Q: The target is a GNAT family N-acetyltransferase from Streptomycetaceae.

Target sequence: MNDVVVRAAGPDELEVVEGLLKEASAWLAARGIDQWQYPPHTDRITRALERGDCYLAFRNDKPAGTLQVDDFADPEFWTADDRPETALYVHRMAVSREASGEGLGAVLLDWAAGQARDAGKTWLRLDAWKDNSGLHRYYEEHGFELVRIVDLPHRRSGALYQRRVNRDAPVPRASRSD

Starting minibinder: PEKLSDEEVREAHAALGNLFGLPYTDSGLEVMKAARDGELSEEEYVAKMKERFGNDDEQFESVLRQLFKLARPQ

In silico complex, binder last:
Amino acid sequence: MNDVVVRAAGPDELEVVEGLLKEASAWLAARGIDQWQYPPHTDRITRALERGDCYLAFRNDKPAGTLQVDDFADPEFWTADDRPETALYVHRMAVSREASGEGLGAVLLDWAAGQARDAGKTWLRLDAWKDNSGLHRYYEEHGFELVRIVDLPHRRSGALYQRRVNRDAPVPRASRSD
Amino acid sequence: PEKLSDEEVREAHAALGNLFGLPYTDSGLEVMKAARDGELSEEEYVAKMKERFGNDDEQFESVLRQLFKLARPQ
Repeated sequence: MNDVVVRAAGPDELEVVEGLLKEASAWLAARGIDQWQYPPHTDRITRALERGDCYLAFRNDKPAGTLQVDDFADPEFWTADDRPETALYVHRMAVSREASGEGLGAVLLDWAAGQARDAGKTWLRLDAWKDNSGLHRYYEEHGFELVRIVDLPHRRSGALYQRRVNRDAPVPRASRSD
Repeated sequence: PEKLSDEEVREAHAALGNLFGLPYTDSGLEVMKAARDGELSEEEYVAKMKERFGNDDEQFESVLRQLFKLARPQ
């Protein structure tokens, strides 16, 4: 039986979503570890909740992860030539400490790909930190391909990734010609 | 103060992943356990963690060094 349930978060679940997004910085701060992290943008999260674009993943009836999936293509990254309307975009993905390392990230990415397919899109897209090769490898292992790196000095992110989700995309055939 | 438990090392690793961009794997966990157990110098630990996370950010390194001291207090 599937023990992960993903559903849209309601506006009354702001604290749950913010708690997941802040969990890592709060854990470090409680132990006196100094770090510079931007806090979650409460007004942006509130608007995503109101639009139904913010989701919670539950395991055993307990919140275990969050992500935002919508049609916003960041114009500093995606251009008209990218055909931004052909994709859904993943933002603000986090998993709980208890779920870390247990494959929930892949479950959420597969779920989001299903949302994009059901919406008639060709692509599921996201952007990653430019200098994080571990994260690049992670996405590549999960069916994403690098589109390009957009190197903006005011942005840490800029490695643009996409994963084909439409049913008409050809599946590469293994060949016996070798 | 006592060295971190296995659960606390796992929690620390998860926090690093969420903050510095690899929240979905345990690729650095064994490195952190080795550091806690005195099997790696601080510089070996930092170098291995940077490789496992694919991250050279100054803030990441600073957090790594603070975690090293927390995991195995002198």

A: None of these binders has been made or tested; all structures and binding effects are predictions.

Q: Say whether L19R, G21P and Q66N raise predicted binding. Binder L19, in helix 1, packs against target A24, S25, L28 and Q37; loop residue G21 hydrogen-bonds to target N132; and Q66, in helix 4, meets target I33 and D34.

A: They don't; they lower it. R19 gains a salt bridge to target D34, P21 reaches target W129, and N66 keeps only I33. The bridge may not repay placing a charge beside the target's greasy L28.

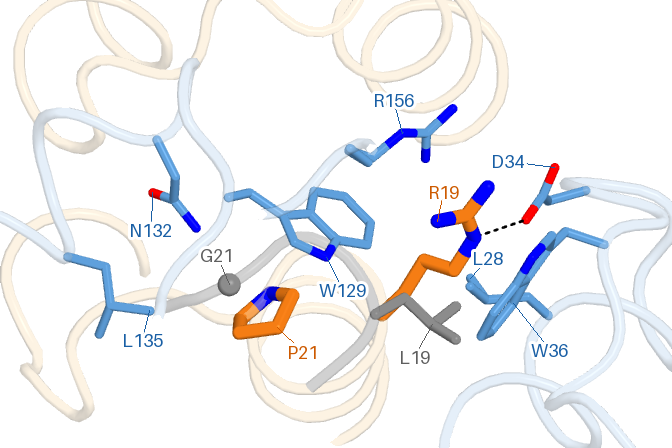
L19R and G21P near target L28, D34, W129 and N132, with old side chains gray, new ones orange and target residues blue. In every panel, a dashed line is a polar contact in that particular model; the text follows the consensus of the predictions, so the two can differ.

Q: Suppose I introduce N55F and V63I. Loop residue N55 grazes target W129, D131, N132 and R156, while V63, in helix 4, contacts target L28, I33 and Q35. What happens to predicted binding?

A: It increases greatly, and this mutant becomes the parent. F55 packs against target W129, D131 and N132, while I63 keeps just I33. The ring probably covers surface that asparagine leaves open, though either mutation could contribute.

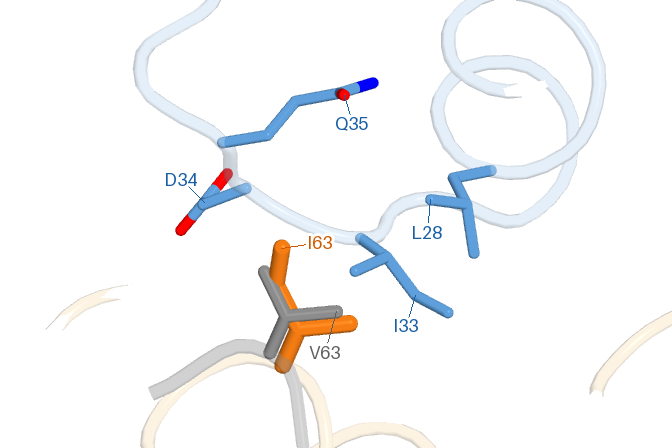
V63I beside target L28, I33 and Q35.

Q: How does the E8N, A12S, L19I mutant stack up against the parent? In helix 1, E8 brushes target W27, A12 rests on it, and L19 now meets target S25 and Q37.

A: Far behind in predicted binding. N8 still only brushes the target, S12 stays on W27, and I19 shifts to target A24, L28 and W36. Serine's polarity may suit the tryptophan poorly, and beta-branched isoleucine may strain the helix.

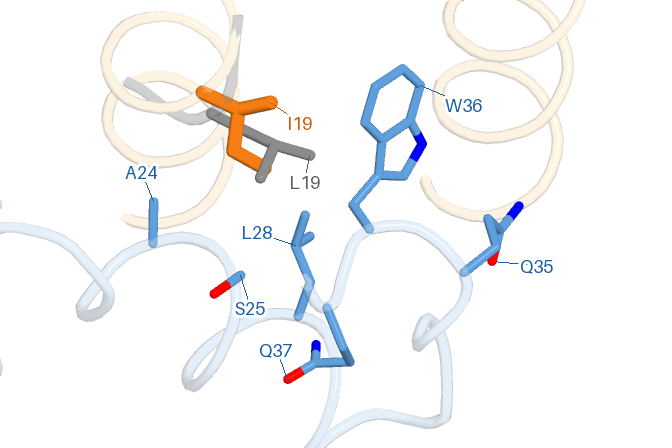
L19I among target A24, S25, L28 and W36.

Q: Say whether G21V, F55W and I63M raise predicted binding. G21 skims target N132 and L135, F55 covers target W129, D131 and N132, and I63 contacts target I33.

A: They don't; they lower it. V21 reaches target L135, W55 hydrogen-bonds to the D131 backbone, and M63 trades I33 for target L28 and W36. Binder A15 loses target W27 and L28, suggesting the added bulk displaces helix 1.

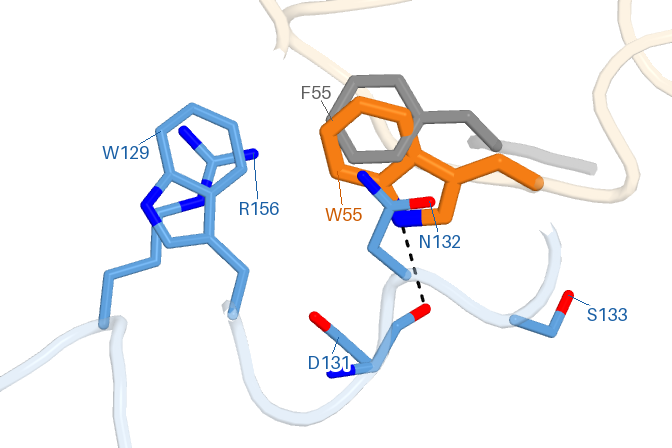
F55W near target W129, D131 and N132.

Q: Suppose I introduce E11Y, F53Y and Q66F. E11, in helix 1, lies against target W27 and R97; F53, in helix 3, grazes target G134; and Q66 hydrogen-bonds to target D34's backbone. What is predicted?

A: Binding decreases sharply. Y11 keeps both neighbors, Y53 makes a backbone bond with G134, and F66 meets target R31 and I33. Losing the D34 bond and binder L67's contact with I33 may contribute.

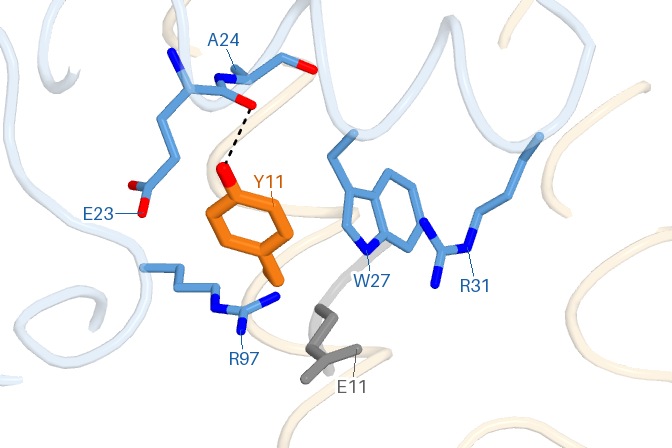
E11Y by target W27 and R97.

Q: How does the E11R, F53M mutant compare, starting from those same contacts at E11 and F53?

A: Far behind the parent in predicted binding. M53 hardly meets target G134, and R11 keeps target W27 but puts positive charge beside target R97. Repulsion is plausible, though losing the ring at 53 could also matter.

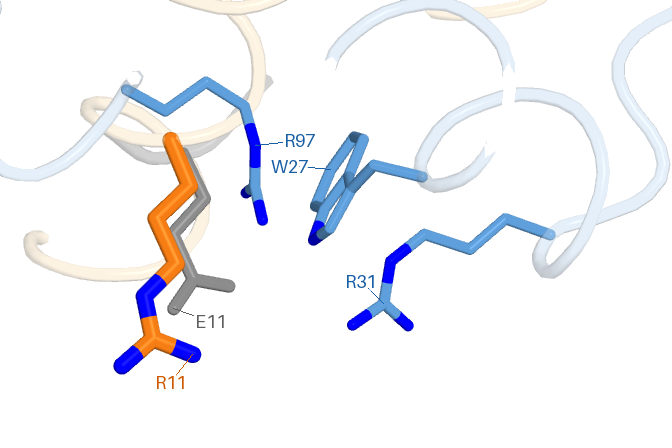
E11R near target W27, R31 and R97.

Q: Say whether R10F, L19M and F53W raise predicted binding. R10, in helix 1, hydrogen-bonds to the backbone of target R97 and E98; L19 meets target S25 and Q37; and F53 skims target G134.

A: They don't; they lower it. F10 rests on target S100, M19 moves to target Q35, and W53 bonds to G134 through its backbone. Phenylalanine cannot replace arginine's hydrogen bonds, which may explain some of the loss.

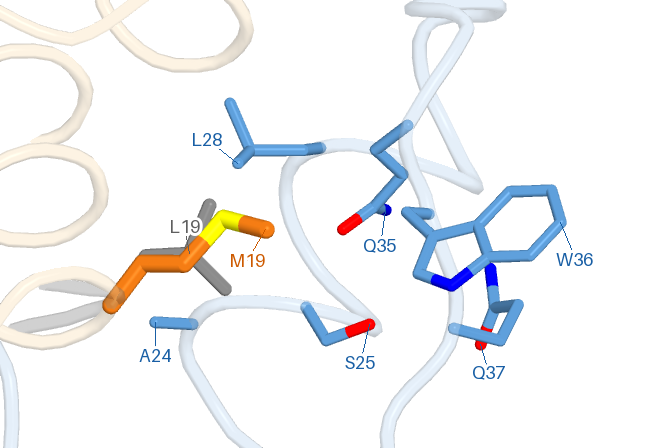
L19M near target S25, Q35 and Q37.

Q: Suppose I introduce E11S, A14M and D57E. E11 touches target W27 and R97, its helix neighbor A14 touches R97, and loop residue D57 pairs with target R156 near target D131. What is predicted?

A: Binding decreases. S11 loses R97, M14 adds target G101, and E57 keeps the salt bridge while escaping D131's like charge. Serine may cover too little, but the contacts don't single out a cause.

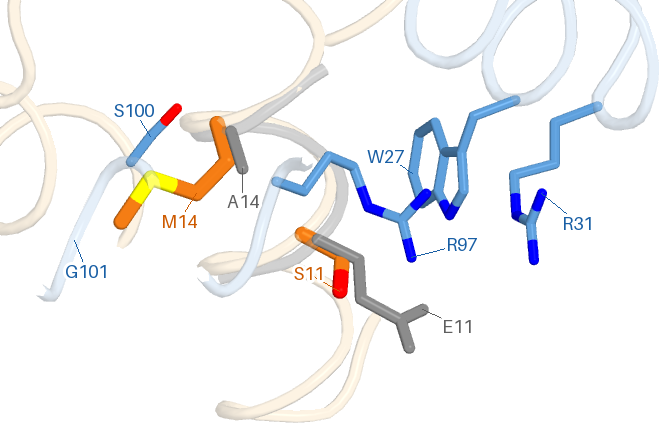
E11S and A14M near target W27, R97 and G101.

Q: How does the E11P, F20L, R52Y mutant stack up? E11 lies on target W27 and R97; F20, ending helix 1, packs against target W129; and R52, in helix 3, has no lasting target contact.

A: Roughly level in predicted binding, so the parent stays. P11 makes a backbone bond to R97, L20 switches to target W36, and Y52's backbone bonds to target R137. Gains and losses may cancel, and glutamate at 11 appears replaceable in this combination.

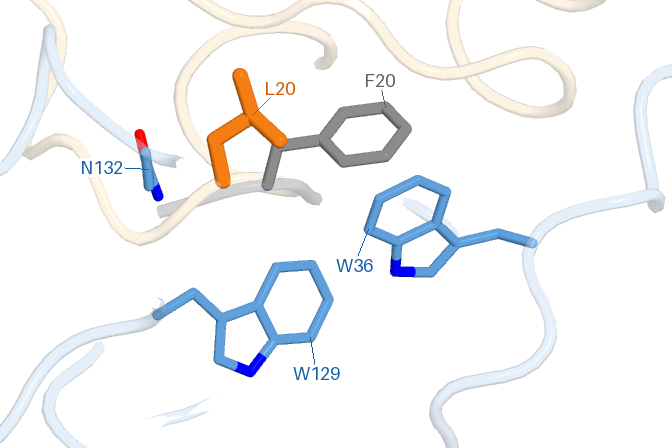
F20L near target W36, W129 and N132.

Q: Say whether R10V, F20Y and G21Q raise predicted binding. R10 bonds to target R97 and E98, F20 contacts target W129 and N132, and G21 skims target N132 and L135.

A: They don't; they lower it greatly. Y20 keeps its partners and Q21 reaches W129, but V10 loses steady contact. The missing arginine bonds may matter again, as may binder P23 leaving target G134 and Y138.

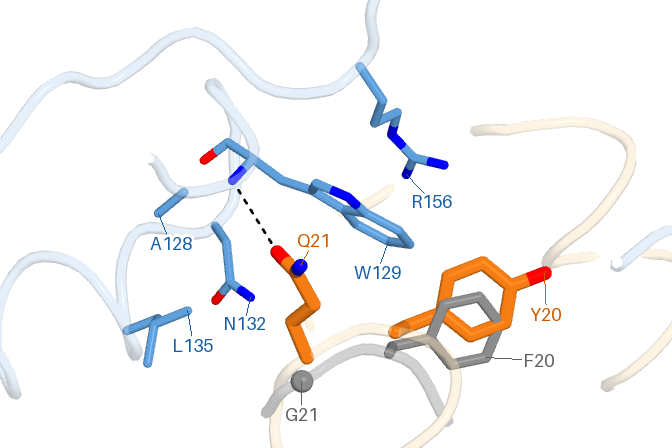
F20Y and G21Q beside target W129, N132 and L135.

Q: Suppose I introduce A14V, G17V and M49R. A14 touches target R97, while G17 in helix 1 and M49 in helix 3 have no steady target contact. What is predicted?

A: Binding increases, making this the parent. V14 spans target R97 and S100, and binder L19 and F20 both gain target W36. Valine may fill the space at 14 better; V17 and R49 still lack steady contact, so any effect of theirs is presumably indirect.

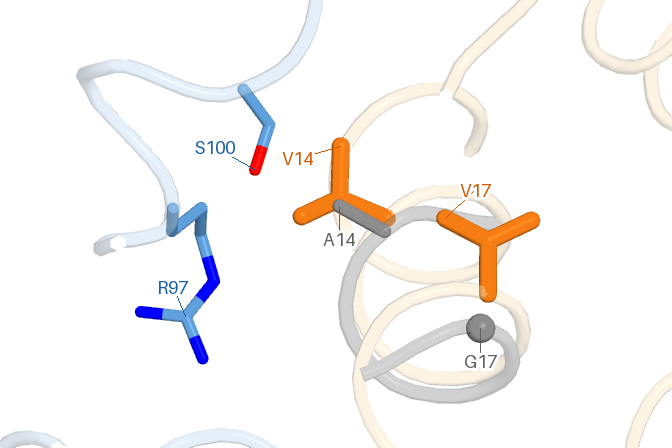
A14V and G17V with target R97 and S100.

Q: How does the L4M, P23V, G54N mutant compare? All three sit in loops: L4 has no regular target contact, P23 rests on target Y138, and G54's backbone bonds to target S133.

A: Ahead in predicted binding, and it becomes the parent. M4 brushes target W27, V23 keeps Y138, and N54 adds a side-chain hydrogen bond to S133. That bond could secure the loop, although the gain belongs to the trio.

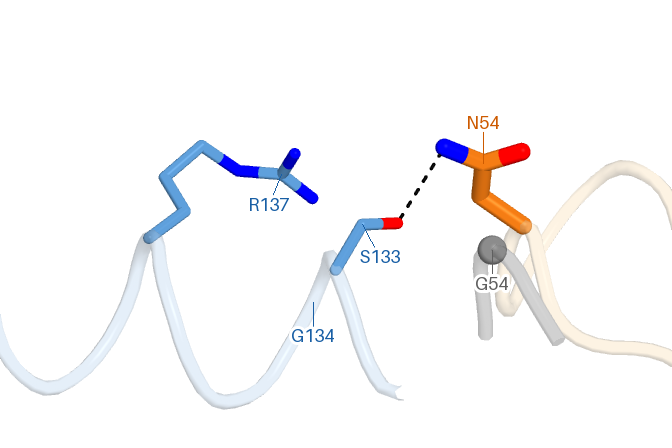
G54N near target S133, G134 and R137.

Q: Say whether A15I, L19N and N54T raise predicted binding. In helix 1, A15 nestles against target A24, W27 and L28, and L19 against target A24, S25, L28 and W36. N54 bonds to target S133.

A: They don't; they lower it greatly. The mutant has no reliable placement on the target, so its contacts are unknown. Crowding at 15 and a polar residue at 19 could both disrupt this mostly nonpolar patch.

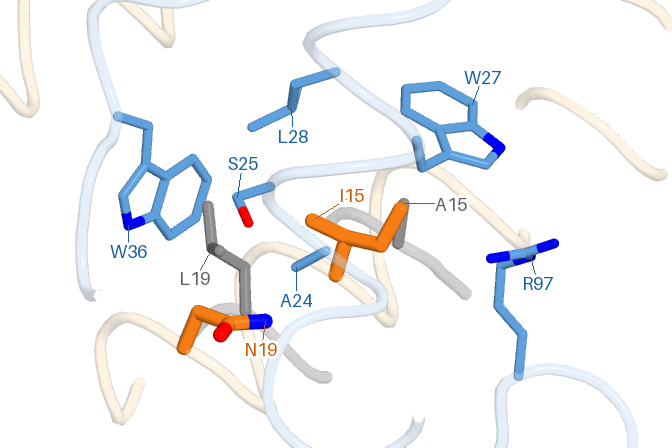
A15I and L19N with target A24, W27, L28 and W36.

Q: Suppose I introduce N54G and D57E. N54 bonds to target S133 through backbone and side chain, and D57 pairs with target R156. What is predicted?

A: Binding decreases steeply. E57 keeps the salt bridge, but G54 has only backbone bonds, and binder L19 and F20 lose target W36. This supports a role for asparagine, though D57E appears in an earlier losing mutant too.

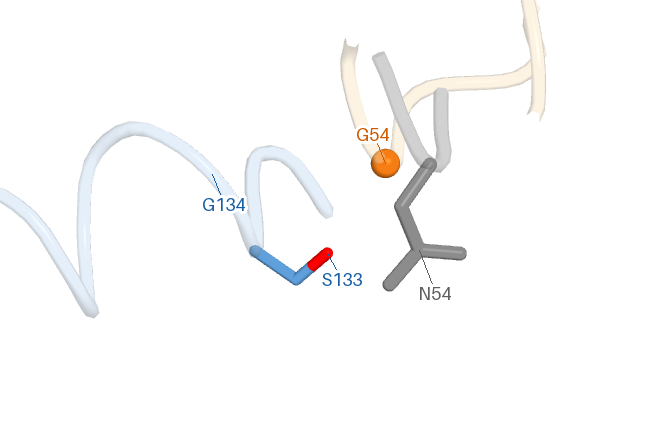
N54G beside target S133 and G134.

Q: How does the V23P, N54G, F55N mutant stack up? It restores starting residues where V23 meets target Y138, N54 bonds to target S133, and F55 covers target W129, D131 and N132.

A: Far behind the parent in predicted binding. P23 keeps Y138, but G54 only grazes D131 and N55 has no steady contact. The likely cost is losing the binder's grip at both 54 and 55.

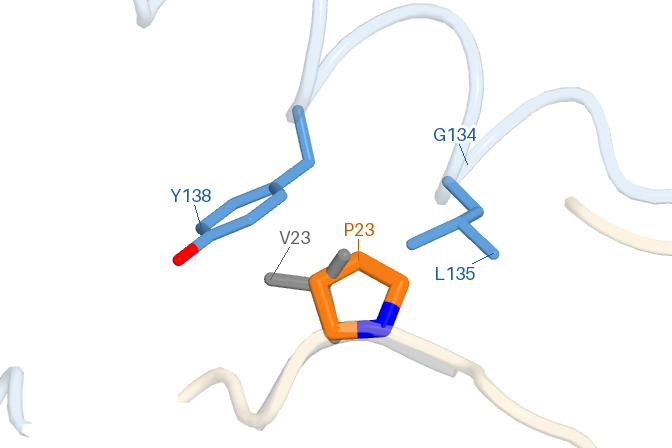
V23P near target G134, L135 and Y138.

Q: Say whether V14A, F55K and I63V raise predicted binding. V14 touches target R97 and S100, F55 target W129, D131 and N132, and I63 target I33.

A: They don't; they lower it substantially. A14 loses S100, V63 moves to target W36, and K55 forms a salt bridge with D131. An exposed charge pair probably cannot replace the ring's packing, though the two smaller side chains may also cost something.

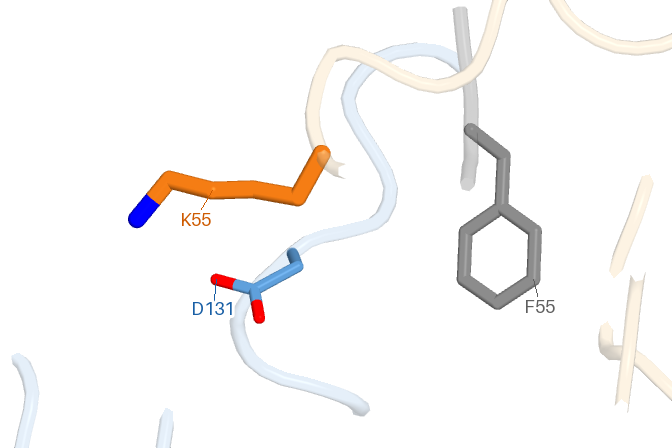
F55K beside target D131, with the old binder laid onto the new pose.

Q: Suppose I introduce L19F and F53R. L19 contacts target A24, S25, L28 and W36, and F53 skims target G134. What is predicted?

A: Binding decreases. F19 gains target Y38 but loses A24 and W36, while R53 only brushes target D131 through G134. Binder A15 also leaves A24, so the ring may fit less snugly than leucine.

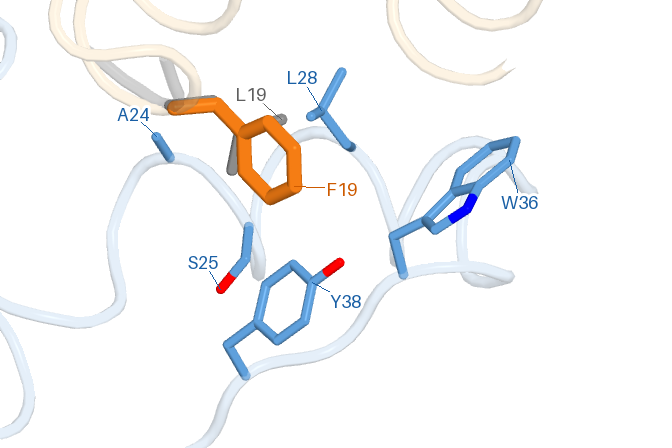
L19F among target A24, L28, W36 and Y38.

Q: How does the R10N, Q66I mutant compare? R10 now bonds to the backbone of target R97 and S100, and Q66 rests on target I33.

A: Far behind the parent in predicted binding. I66 adds target W36, but N10 loses steady contact, and binder N18 loses its bond to S100. Asparagine is probably too short to stand in for arginine.

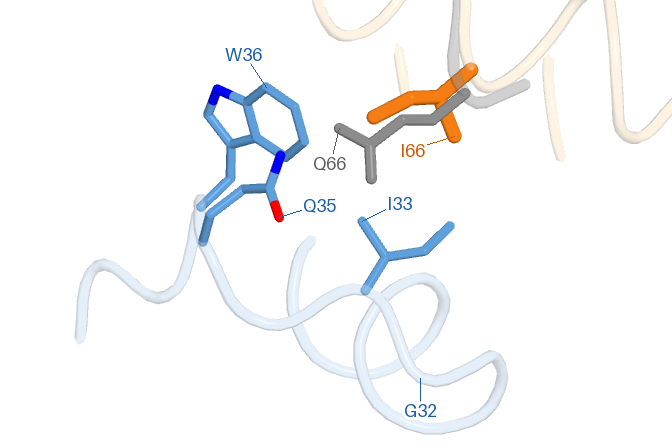
Q66I near target I33 and W36.

Q: Which design comes out best overall?

A: The one carrying L4M, A14V, G17V, P23V, M49R, G54N, N55F and V63I. It is predicted to bind far better than the start, with a confidently modelled interface.

Final sequence: PEKMSDEEVREAHVALVNLFGLVYTDSGLEVMKAARDGELSEEEYVAKRKERFNFDDEQFESILRQLFKLARPQ

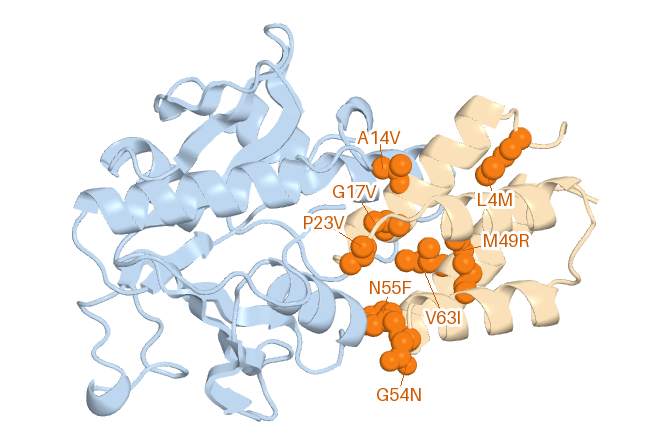
The final complex, with the target pale blue, the binder pale orange and side chains that differ from the start as orange spheres.

Q: What does this target want from a binder?

A: In helix 1, the predictions favor small A12 and A15 against target W27, and leucine at 19 against target A24, L28 and W36. They also favor V14 on target R97 and S100, with long R10 bonding to the backbone there. Binder F20 spans target W36 and W129.

In the loop after helix 3, they favor N54 bonding to target S133 and phenylalanine at 55 covering target W129, D131 and N132, with acidic D57 beside target R156. In helix 4, I63, Q66, L67 and L70 gather around target I33.

They argue against positive charge at 11, polar residues at 19 or 55, and larger rings at 55. Every mutant replacing R10, L19, F53 or Q66 falls behind in predicted binding, although F53's slight contact doesn't explain its part. Since mutations always come in groups here, each single-position preference remains an inference.